Interviewer: Which surface of the target does this nanobody cover?

Designer: A mostly helical patch, with neighbouring strands, on a Dabb family protein from Microbacteriaceae. All structures and outcomes here come from computation, not experiment.

Interviewer: The target sequence is: MTLRHVVAWKVAGDTEEERESLKEEFRDRLVALPSQIDVIRRFEVGLNDAGGADNFDVVLVSEFDDEDALHAYITHPVHQEVVAFVRANTVGRAGVDYTL

The starting nanobody, numbered sequentially and not by an antibody scheme, is: EVQLVESGGGLVQPGRSLTLSCAASGFSFSFYIMGWYRQAPGKQRELVAAIFRTSTYYADSVKGRFTISRDNAKNSIYLQMNSLRPEDTALYYCAAIDEDTEEPYWGQGTQVTVSS

Structure prediction before any mutation:
């Protein structure tokens, strides 16, 4: 079984420059995770650069072997450092988890 | 309001056992991944064990020695720690992580010290 974990975020920030900076830092933090968390099978990060004003800013498309692997990822201390960044710097989150 | 209170830590000799308890209030367990973390002085926090529904996870360093469990009637989780080693010395934290937002709630920690 493969479990696909998709999450999108809207970054905070009062100016477009601040928001673009946050998007870049968020991507950098996310792309650093696969080398440190061995349950990750696929991990793709996208930044909204073509969509309209209502689009979210950052998307993660990731895959895990099963729900246990997803929970190991969620609870991993290195991932929790990214969650702390998310809490401080985002204003919206949407998630979809589905099996392939 | 989510609250987590750990207990059961103490000073023990190598090879002995301890059971840690974490009492939770203010939430339903069904949407939280419950876990035990530990942090030794000067070291990074590490995940020791986690439980969600019937699924469990253990760090390699504790497999076969530690067991996480839960008691819904007492709204509590436990960590049974057998065959304790000096390397298990740490401050042990209970955590509840929202599966949807991934946001953690932490307890205050309980100290476990293993020394001869």
């Amino acid at each position: 079984m493969t479990l696909r974990h998709v999450v999108a975020w809207k970054v905070a920030g009062d100016t477009e420059e601040e928001r673009e900076s946050l998007k870049e830092e968020f991507r950098d933090r996310l792309v650093a995770l696969p080398s440190q968390i061995d349950v990750i099978r696929r991990f793709e990060v996208g930044l909204n650069d073509a969509g309209g004003a209502d689009n979210f800013d950052v998307v993660l498309v990731s895959e895990f072997d099963d729900e246990d692997a997803l929970h190991a990822y969620i609870t991993h201390p290195v991932h929790q450092e990214v969650v702390a960044f998310v809490r401080a710097n985002t204003v919206g989150r949407a998630g979809v988890d589905y099996t392939l | 309001e989510v609250q987590l209170v750990e207990s059961g830590g103490g000073l023990v000799q190598p090879g002995r056992s301890l059971t840690l308890s974490c009492a939770a209030s203010g939430f339903s367990f069904s949407f939280y991944i419950m876990g035990w973390y530990r942090q030794a002085p000067g070291k990074q926090r590490e995940l020791v064990a986690a439980i969600f529904r019937t699924s469990t996870y253990y760090a390699d360093s504790v497999k076969g020695r530690f067991t996480i469990s839960r008691d819904n009637a007492k709204n509590s989780i436990y960590l049974q720690m057998n065959s304790l080693r000096p390397e298990d010395t740490a401050l042990y934290y209970c955590a509840a992580i929202d599966e949807d937002t991934e946001e953690p709630y932490w307890g205050q920690g309980t100290q476990v010290t293993v020394s001869s």

Should I prioritize F52L in CDR2 with E102L in CDR3?

Designer: No, predicted binding falls. The binder trades an aromatic ring and a negative charge for leucines. Neither this variant nor the start is placed reliably on the target, so contacts cannot explain it.

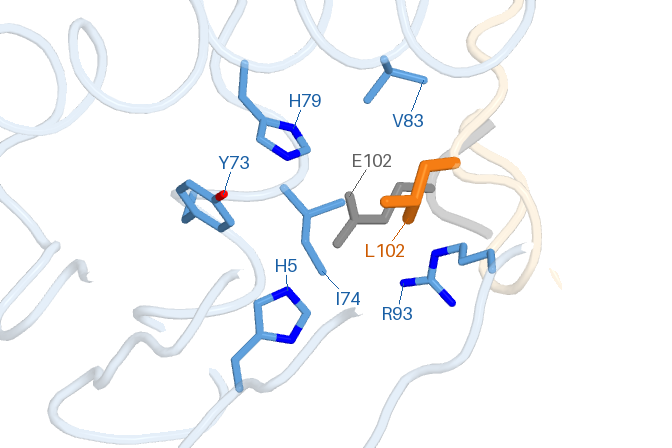
E102L near target His5, His79 and Arg93, with the old side chain gray, the new one orange and target residues blue. Here and below, any dashes link polar atoms that lie close in one sampled model; only those that persist from model to model count as bonds in the text.

Interviewer: Is E102M with P104W, both in CDR3, deleterious?

Designer: Yes, it is predicted to be. The loop loses a charge and gains hydrophobic bulk, but its position remains too uncertain to interpret.

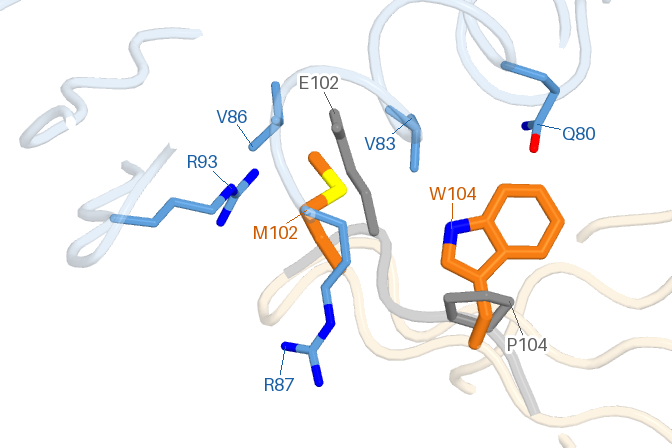
E102M and P104W near target Val83 and Arg87, with the old binder overlaid on the new pose.

Interviewer: Does the nanobody bind better with I97L and E102R in CDR3?

Designer: No, worse in the model. One mutation reshapes a hydrophobic side chain and the other reverses a charge, again without a dependable complex to inspect.

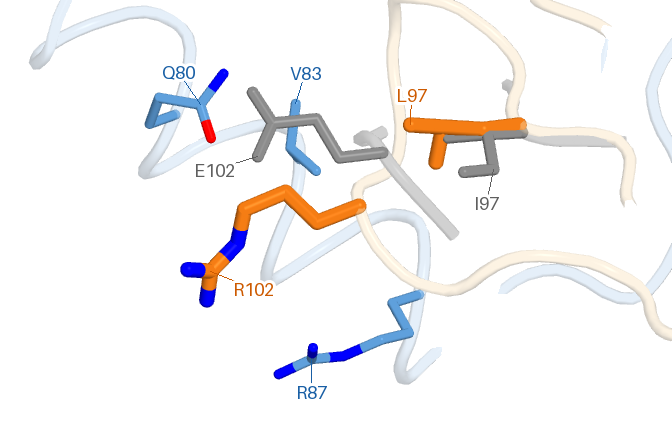
I97L and E102R near target Gln80, Val83 and Arg87, with the old binder overlaid on the new pose.

Interviewer: Does E99R with P104A raise, lower or preserve binding?

Designer: It raises predicted binding greatly, making this the current lead. The nanobody now sits in a definite position, with CDR3 Arg99 forming salt bridges to target Glu67 and Asp97, while binder Ala104 grazes target Gln80 and Arg87. Those acids plausibly suit arginine better than glutamate, though removing proline may also contribute.

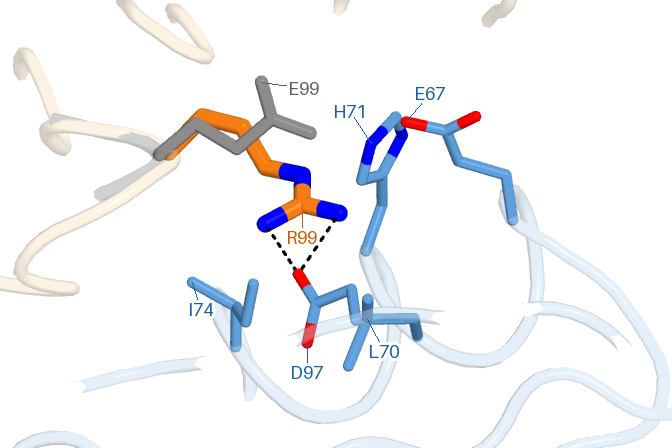
E99R beside target Glu67, His71 and Asp97.

Interviewer: I need something at least as good as the current lead. Does F31D with Y57Q clear that bar?

Designer: Yes, it surpasses it in predicted binding, and both mutations carry forward. In CDR2, Tyr57 has no stable contact, whereas Gln57 rests against target Ala72 and hydrogen-bonds to target Thr75. Binder Arg99 gains a hydrogen bond to target His71. CDR1 position 31 has no lasting contact either way.

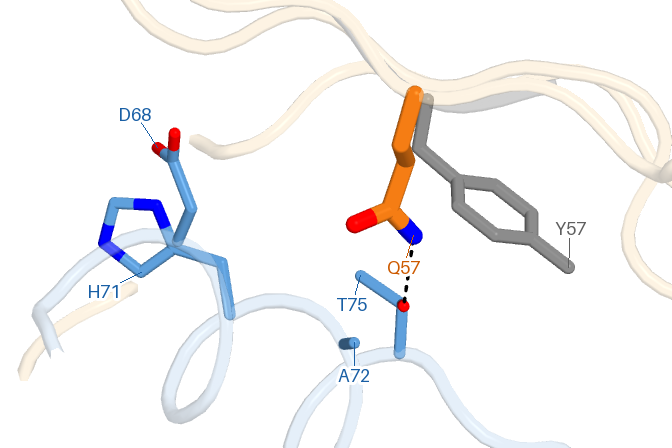
Y57Q beside target Ala72 and Thr75.

Interviewer: Should I prioritize F52L with R99S?

Designer: No, computed binding falls. Binder position 52 still meets target His71. But Ser99 only brushes target Ile74, giving up arginine's packing there, its hydrogen bond to target His71 and its salt bridge to target Asp97. Serine probably lacks the necessary reach and charge.

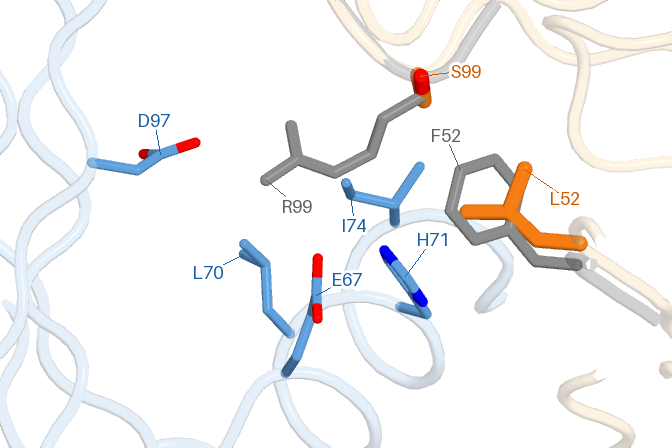
R99S and F52L near target His71, Ile74 and Asp97.

Interviewer: Is F29V with D31L, in CDR1, deleterious?

Designer: No, it is predicted to be about neutral, and the current lead stays. Neither position steadily engages the target before or after, although binder Ile33 loses contact with target Ile74.

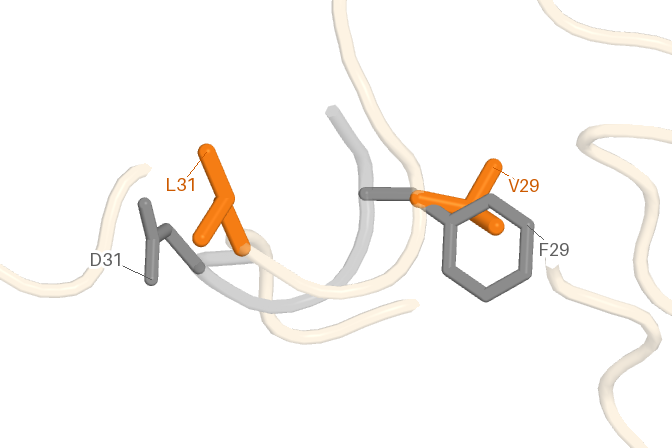
F29V and D31L, with no target residue close enough to draw.

Interviewer: Is binding better with R99P and E102Y?

Designer: No, it is expected to be worse. Binder Pro99 loses arginine's contacts. Binder Glu102 hydrogen-bonds to target His5 and His79 and pairs with target Arg93; tyrosine fits against the site but drops the His79 bond and the salt bridge. Binder Ile33 also parts from target His71 and Thr75.

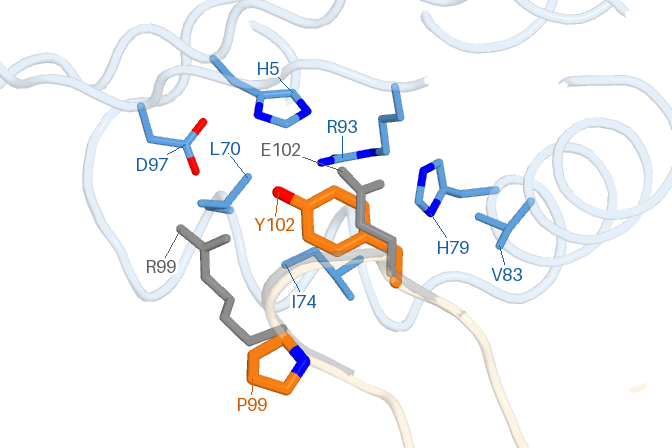
R99P and E102Y near target His5, His79, Arg93 and Asp97.

Interviewer: What do Q57V and I97A do to binding?

Designer: They lower it sharply in the prediction. Binder Gln57 and Ile97 both contact target Thr75, and with these smaller replacements the nanobody has no reliable placement. That suggests the grip around this threonine matters.

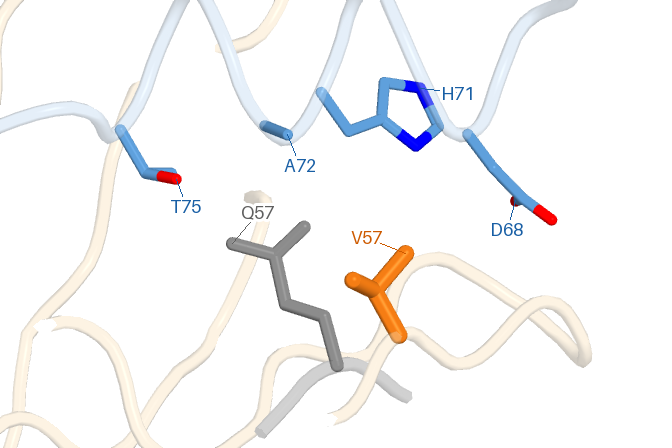
Q57V near target Ala72 and Thr75.

Interviewer: Does D100Q with E102K at least match the current lead?

Designer: No, modelled binding falls far short. Binder position 100 keeps its backbone hydrogen bond to target Arg93. Binder Lys102, however, loses the histidine hydrogen bonds and puts a positive charge beside that arginine, probably repelling it. Binder Arg99 also loses target Asp97, and binder Gln57 loses target Ala72.

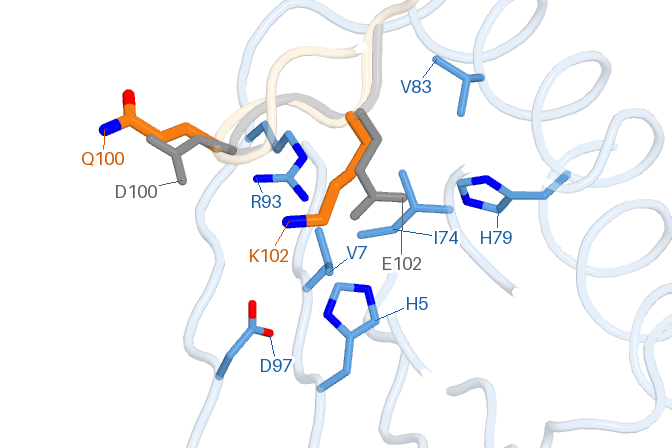
D100Q and E102K near target His5, His79 and Arg93.

Interviewer: Should I prioritize D98N with Y105T, in CDR3?

Designer: Yes, predicted binding rises, and this becomes the current lead. The contacts do not explain why. Binder position 98 has no steady partner either way, Thr105 gives up tyrosine's faint touch on target Arg87, and binder Arg99 loses its hydrogen bond to target His71.

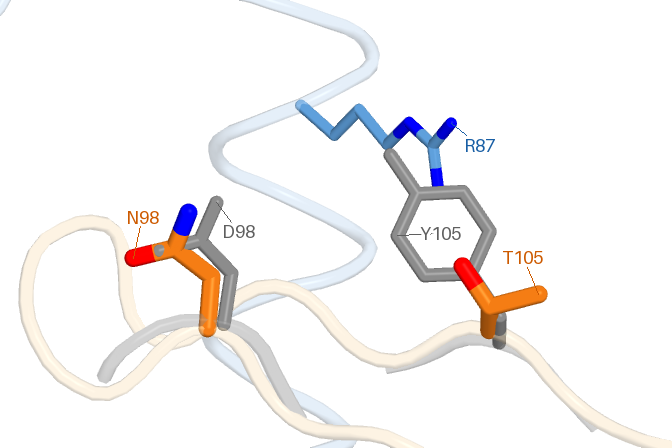
D98N and Y105T, with target Arg87.

Interviewer: Is I97Q with E102Y deleterious?

Designer: Yes, severely, by prediction, and the binding position becomes uncertain. The binder replaces a hydrophobic side chain against target Thr75 with a polar one and removes the acid facing target Arg93. Either could matter.

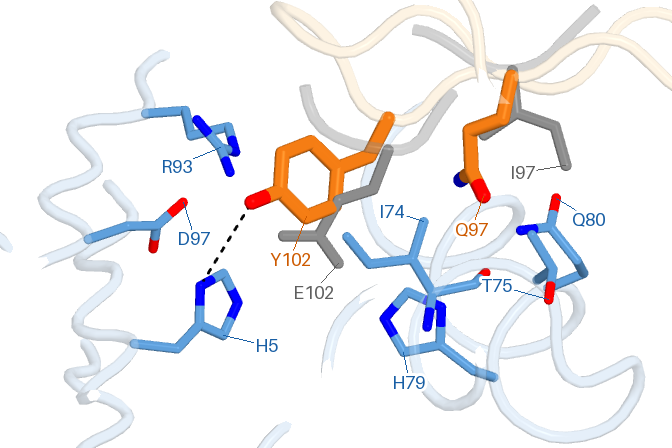
I97Q and E102Y near target Thr75, His79 and Arg93.

Interviewer: Does the nanobody bind better with I33Y in CDR1 and F52H?

Designer: No, far worse in the model. Binder Tyr33 retains isoleucine's contacts with target His71, Ile74 and Thr75, and binder His52 still meets target His71. New contacts even appear around CDR2, but binder Arg99 loses its bridge to target Asp97. The larger tyrosine may shift the fit.

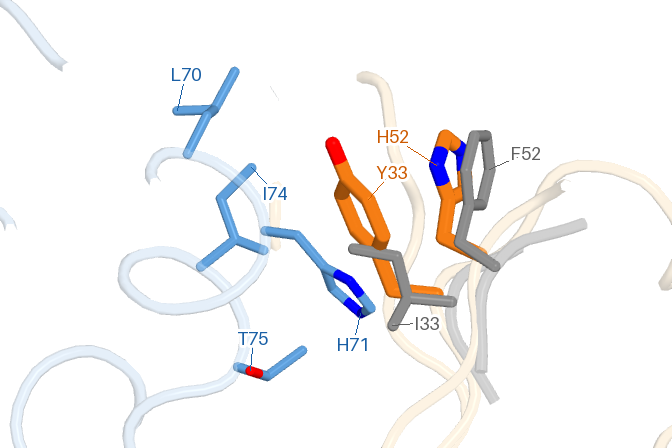
I33Y and F52H beside target His71, Ile74 and Thr75.

Interviewer: Does D100S with E102R raise, lower or preserve binding?

Designer: It lowers computed binding greatly. Binder Ser100 loses the backbone bond to target Arg93, and binder Arg102 brings like charge near it while forfeiting the histidine hydrogen bonds. Arg102 does pair with target Asp97, but binder Arg99 loses that same partner.

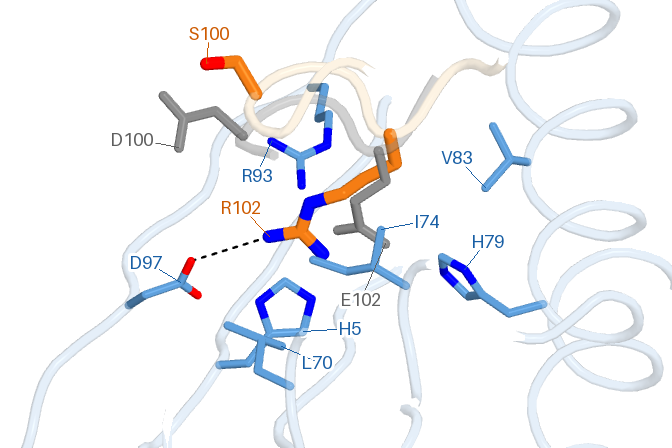
D100S and E102R near target His79, Arg93 and Asp97.

Interviewer: Is I33Y with T101Y at least as good as the current lead?

Designer: No, it is predicted to fall far short. Binder Tyr33 keeps the same partners, and CDR3 Tyr101 lies against target Arg87 and Arg93, where threonine only skims the latter. Yet binder Arg99 loses its salt bridges. Added packing apparently fails to make up for them.

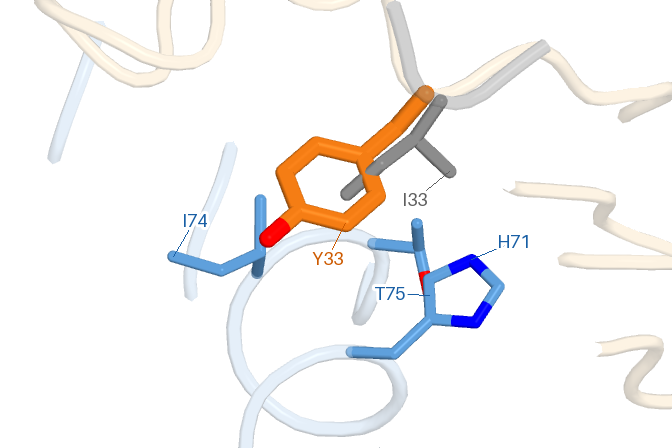
I33Y beside target His71, Ile74 and Thr75.

Interviewer: Should I prioritize F52M with T101D?

Designer: No, expected binding falls. Binder Met52 keeps the contact with target His71, and binder Asp101 stays marginal, grazing target Val83 and Arg93. Binder Arg99 exchanges its bridge to target Glu67 for contact with target Ile74, which may be the cost.

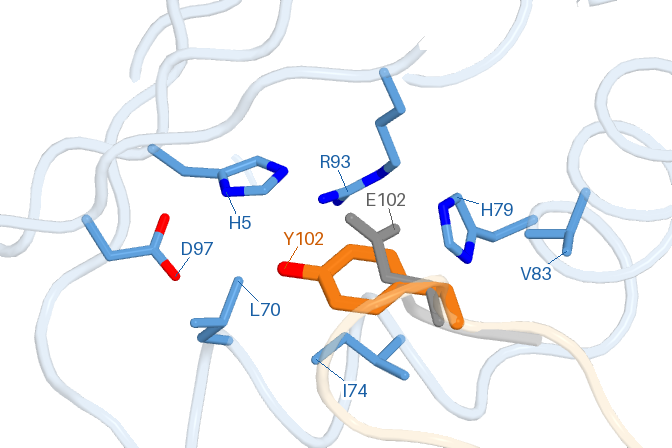
E102Y, a separate mutation, near target His5, His79 and Arg93.

Interviewer: Is Q57N with E102Y deleterious?

Designer: Yes, strongly so in the prediction. The shorter binder Asn57 no longer reaches target Ala72 or Thr75. Binder Tyr102 adds packing with target His5 and Val83 but loses the hydrogen bond to target His79 and the bridge to target Arg93. Binder Arg99 also loses target Asp97.

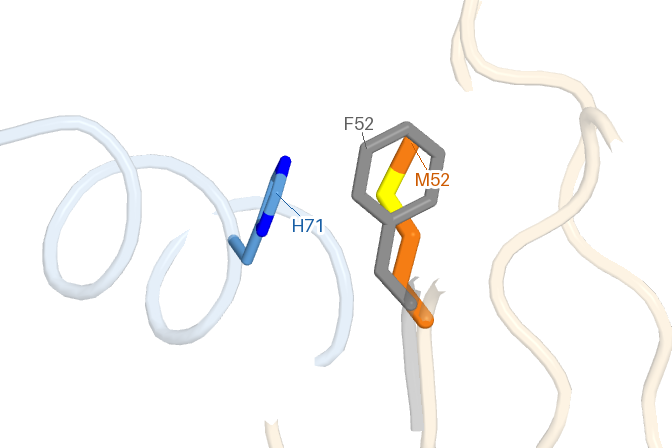
F52M, from the preceding variant, beside target His71.

Interviewer: Is binding better with S55D in CDR2 and T101I?

Designer: No, it is modelled as worse. Binder Ser55 hydrogen-bonds to target Asp68, whereas aspartate sets acid beside acid, a likely repulsion. Binder Ile101 makes fuller contact with target Arg93, but binder Ile33 loses target Ile74.

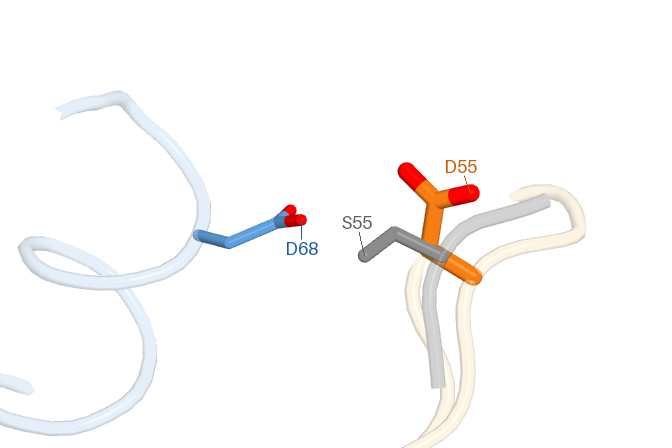
S55D beside target Asp68.

Interviewer: What do S55H and Q57F do to binding?

Designer: They lower predicted binding greatly. Binder His55 preserves the hydrogen bond to target Asp68, but binder Phe57 loses glutamine's hold on target Ala72 and Thr75, perhaps because its ring cannot replace the amide's hydrogen bond. Binder Arg99 also trades target Glu67 for Ile74.

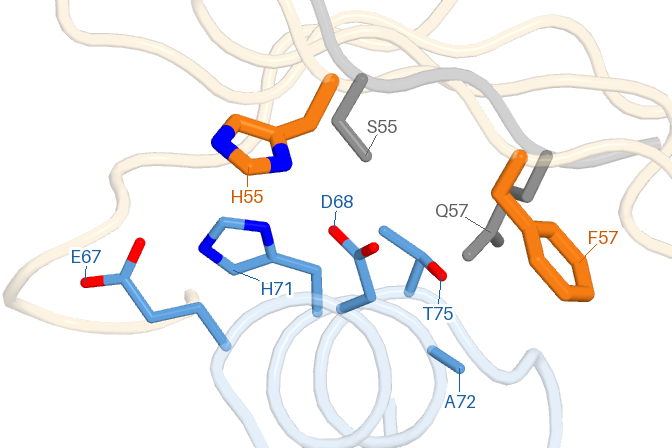
S55H and Q57F near target Asp68, Ala72 and Thr75.

Interviewer: Which design is best overall?

Designer: The one carrying F31D, Y57Q, D98N, E99R, P104A and Y105T. It is predicted to bind far better than the start, with a confidently modelled interface. Its sequence is: EVQLVESGGGLVQPGRSLTLSCAASGFSFSDYIMGWYRQAPGKQRELVAAIFRTSTQYADSVKGRFTISRDNAKNSIYLQMNSLRPEDTALYYCAAINRDTEEATWGQGTQVTVSS

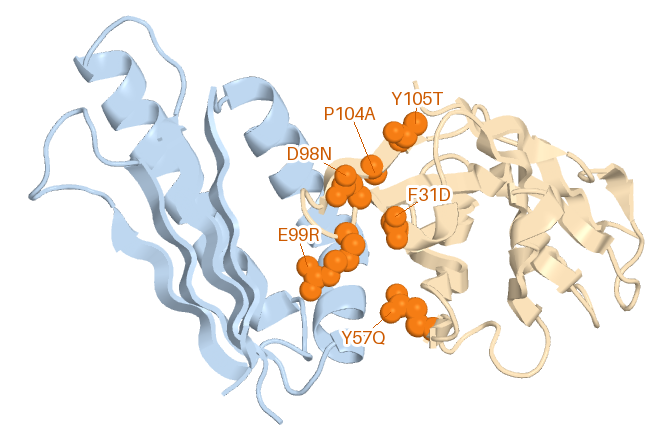
The final complex, with the target pale blue, the binder pale orange and side chains that differ from the start as orange spheres.

Interviewer: What does this target want from a binder?

Designer: The predictions favor matched charges in CDR3: Arg99 for target Glu67 and Asp97, Glu102 for target His5, His79 and Arg93, and Glu103 for target Arg87. Along the helix bearing target His71, Ile74 and Thr75, they favor the binder's hydrophobic Ile33, Phe52 and Ile97. Neutral hydrogen-bonding side chains complete the interface: binder Ser55 to target Asp68, binder Gln57 to target Thr75, and framework Tyr37 to that threonine's backbone.

On the binder, they disfavor positive charge at 102, an acid at 55, tyrosine at 33, and replacing Arg99 or Gln57. Because the mutations come in pairs, each preference is an inference, but the predictions repeatedly favor keeping salt bridges and hydrogen bonds over adding bulk.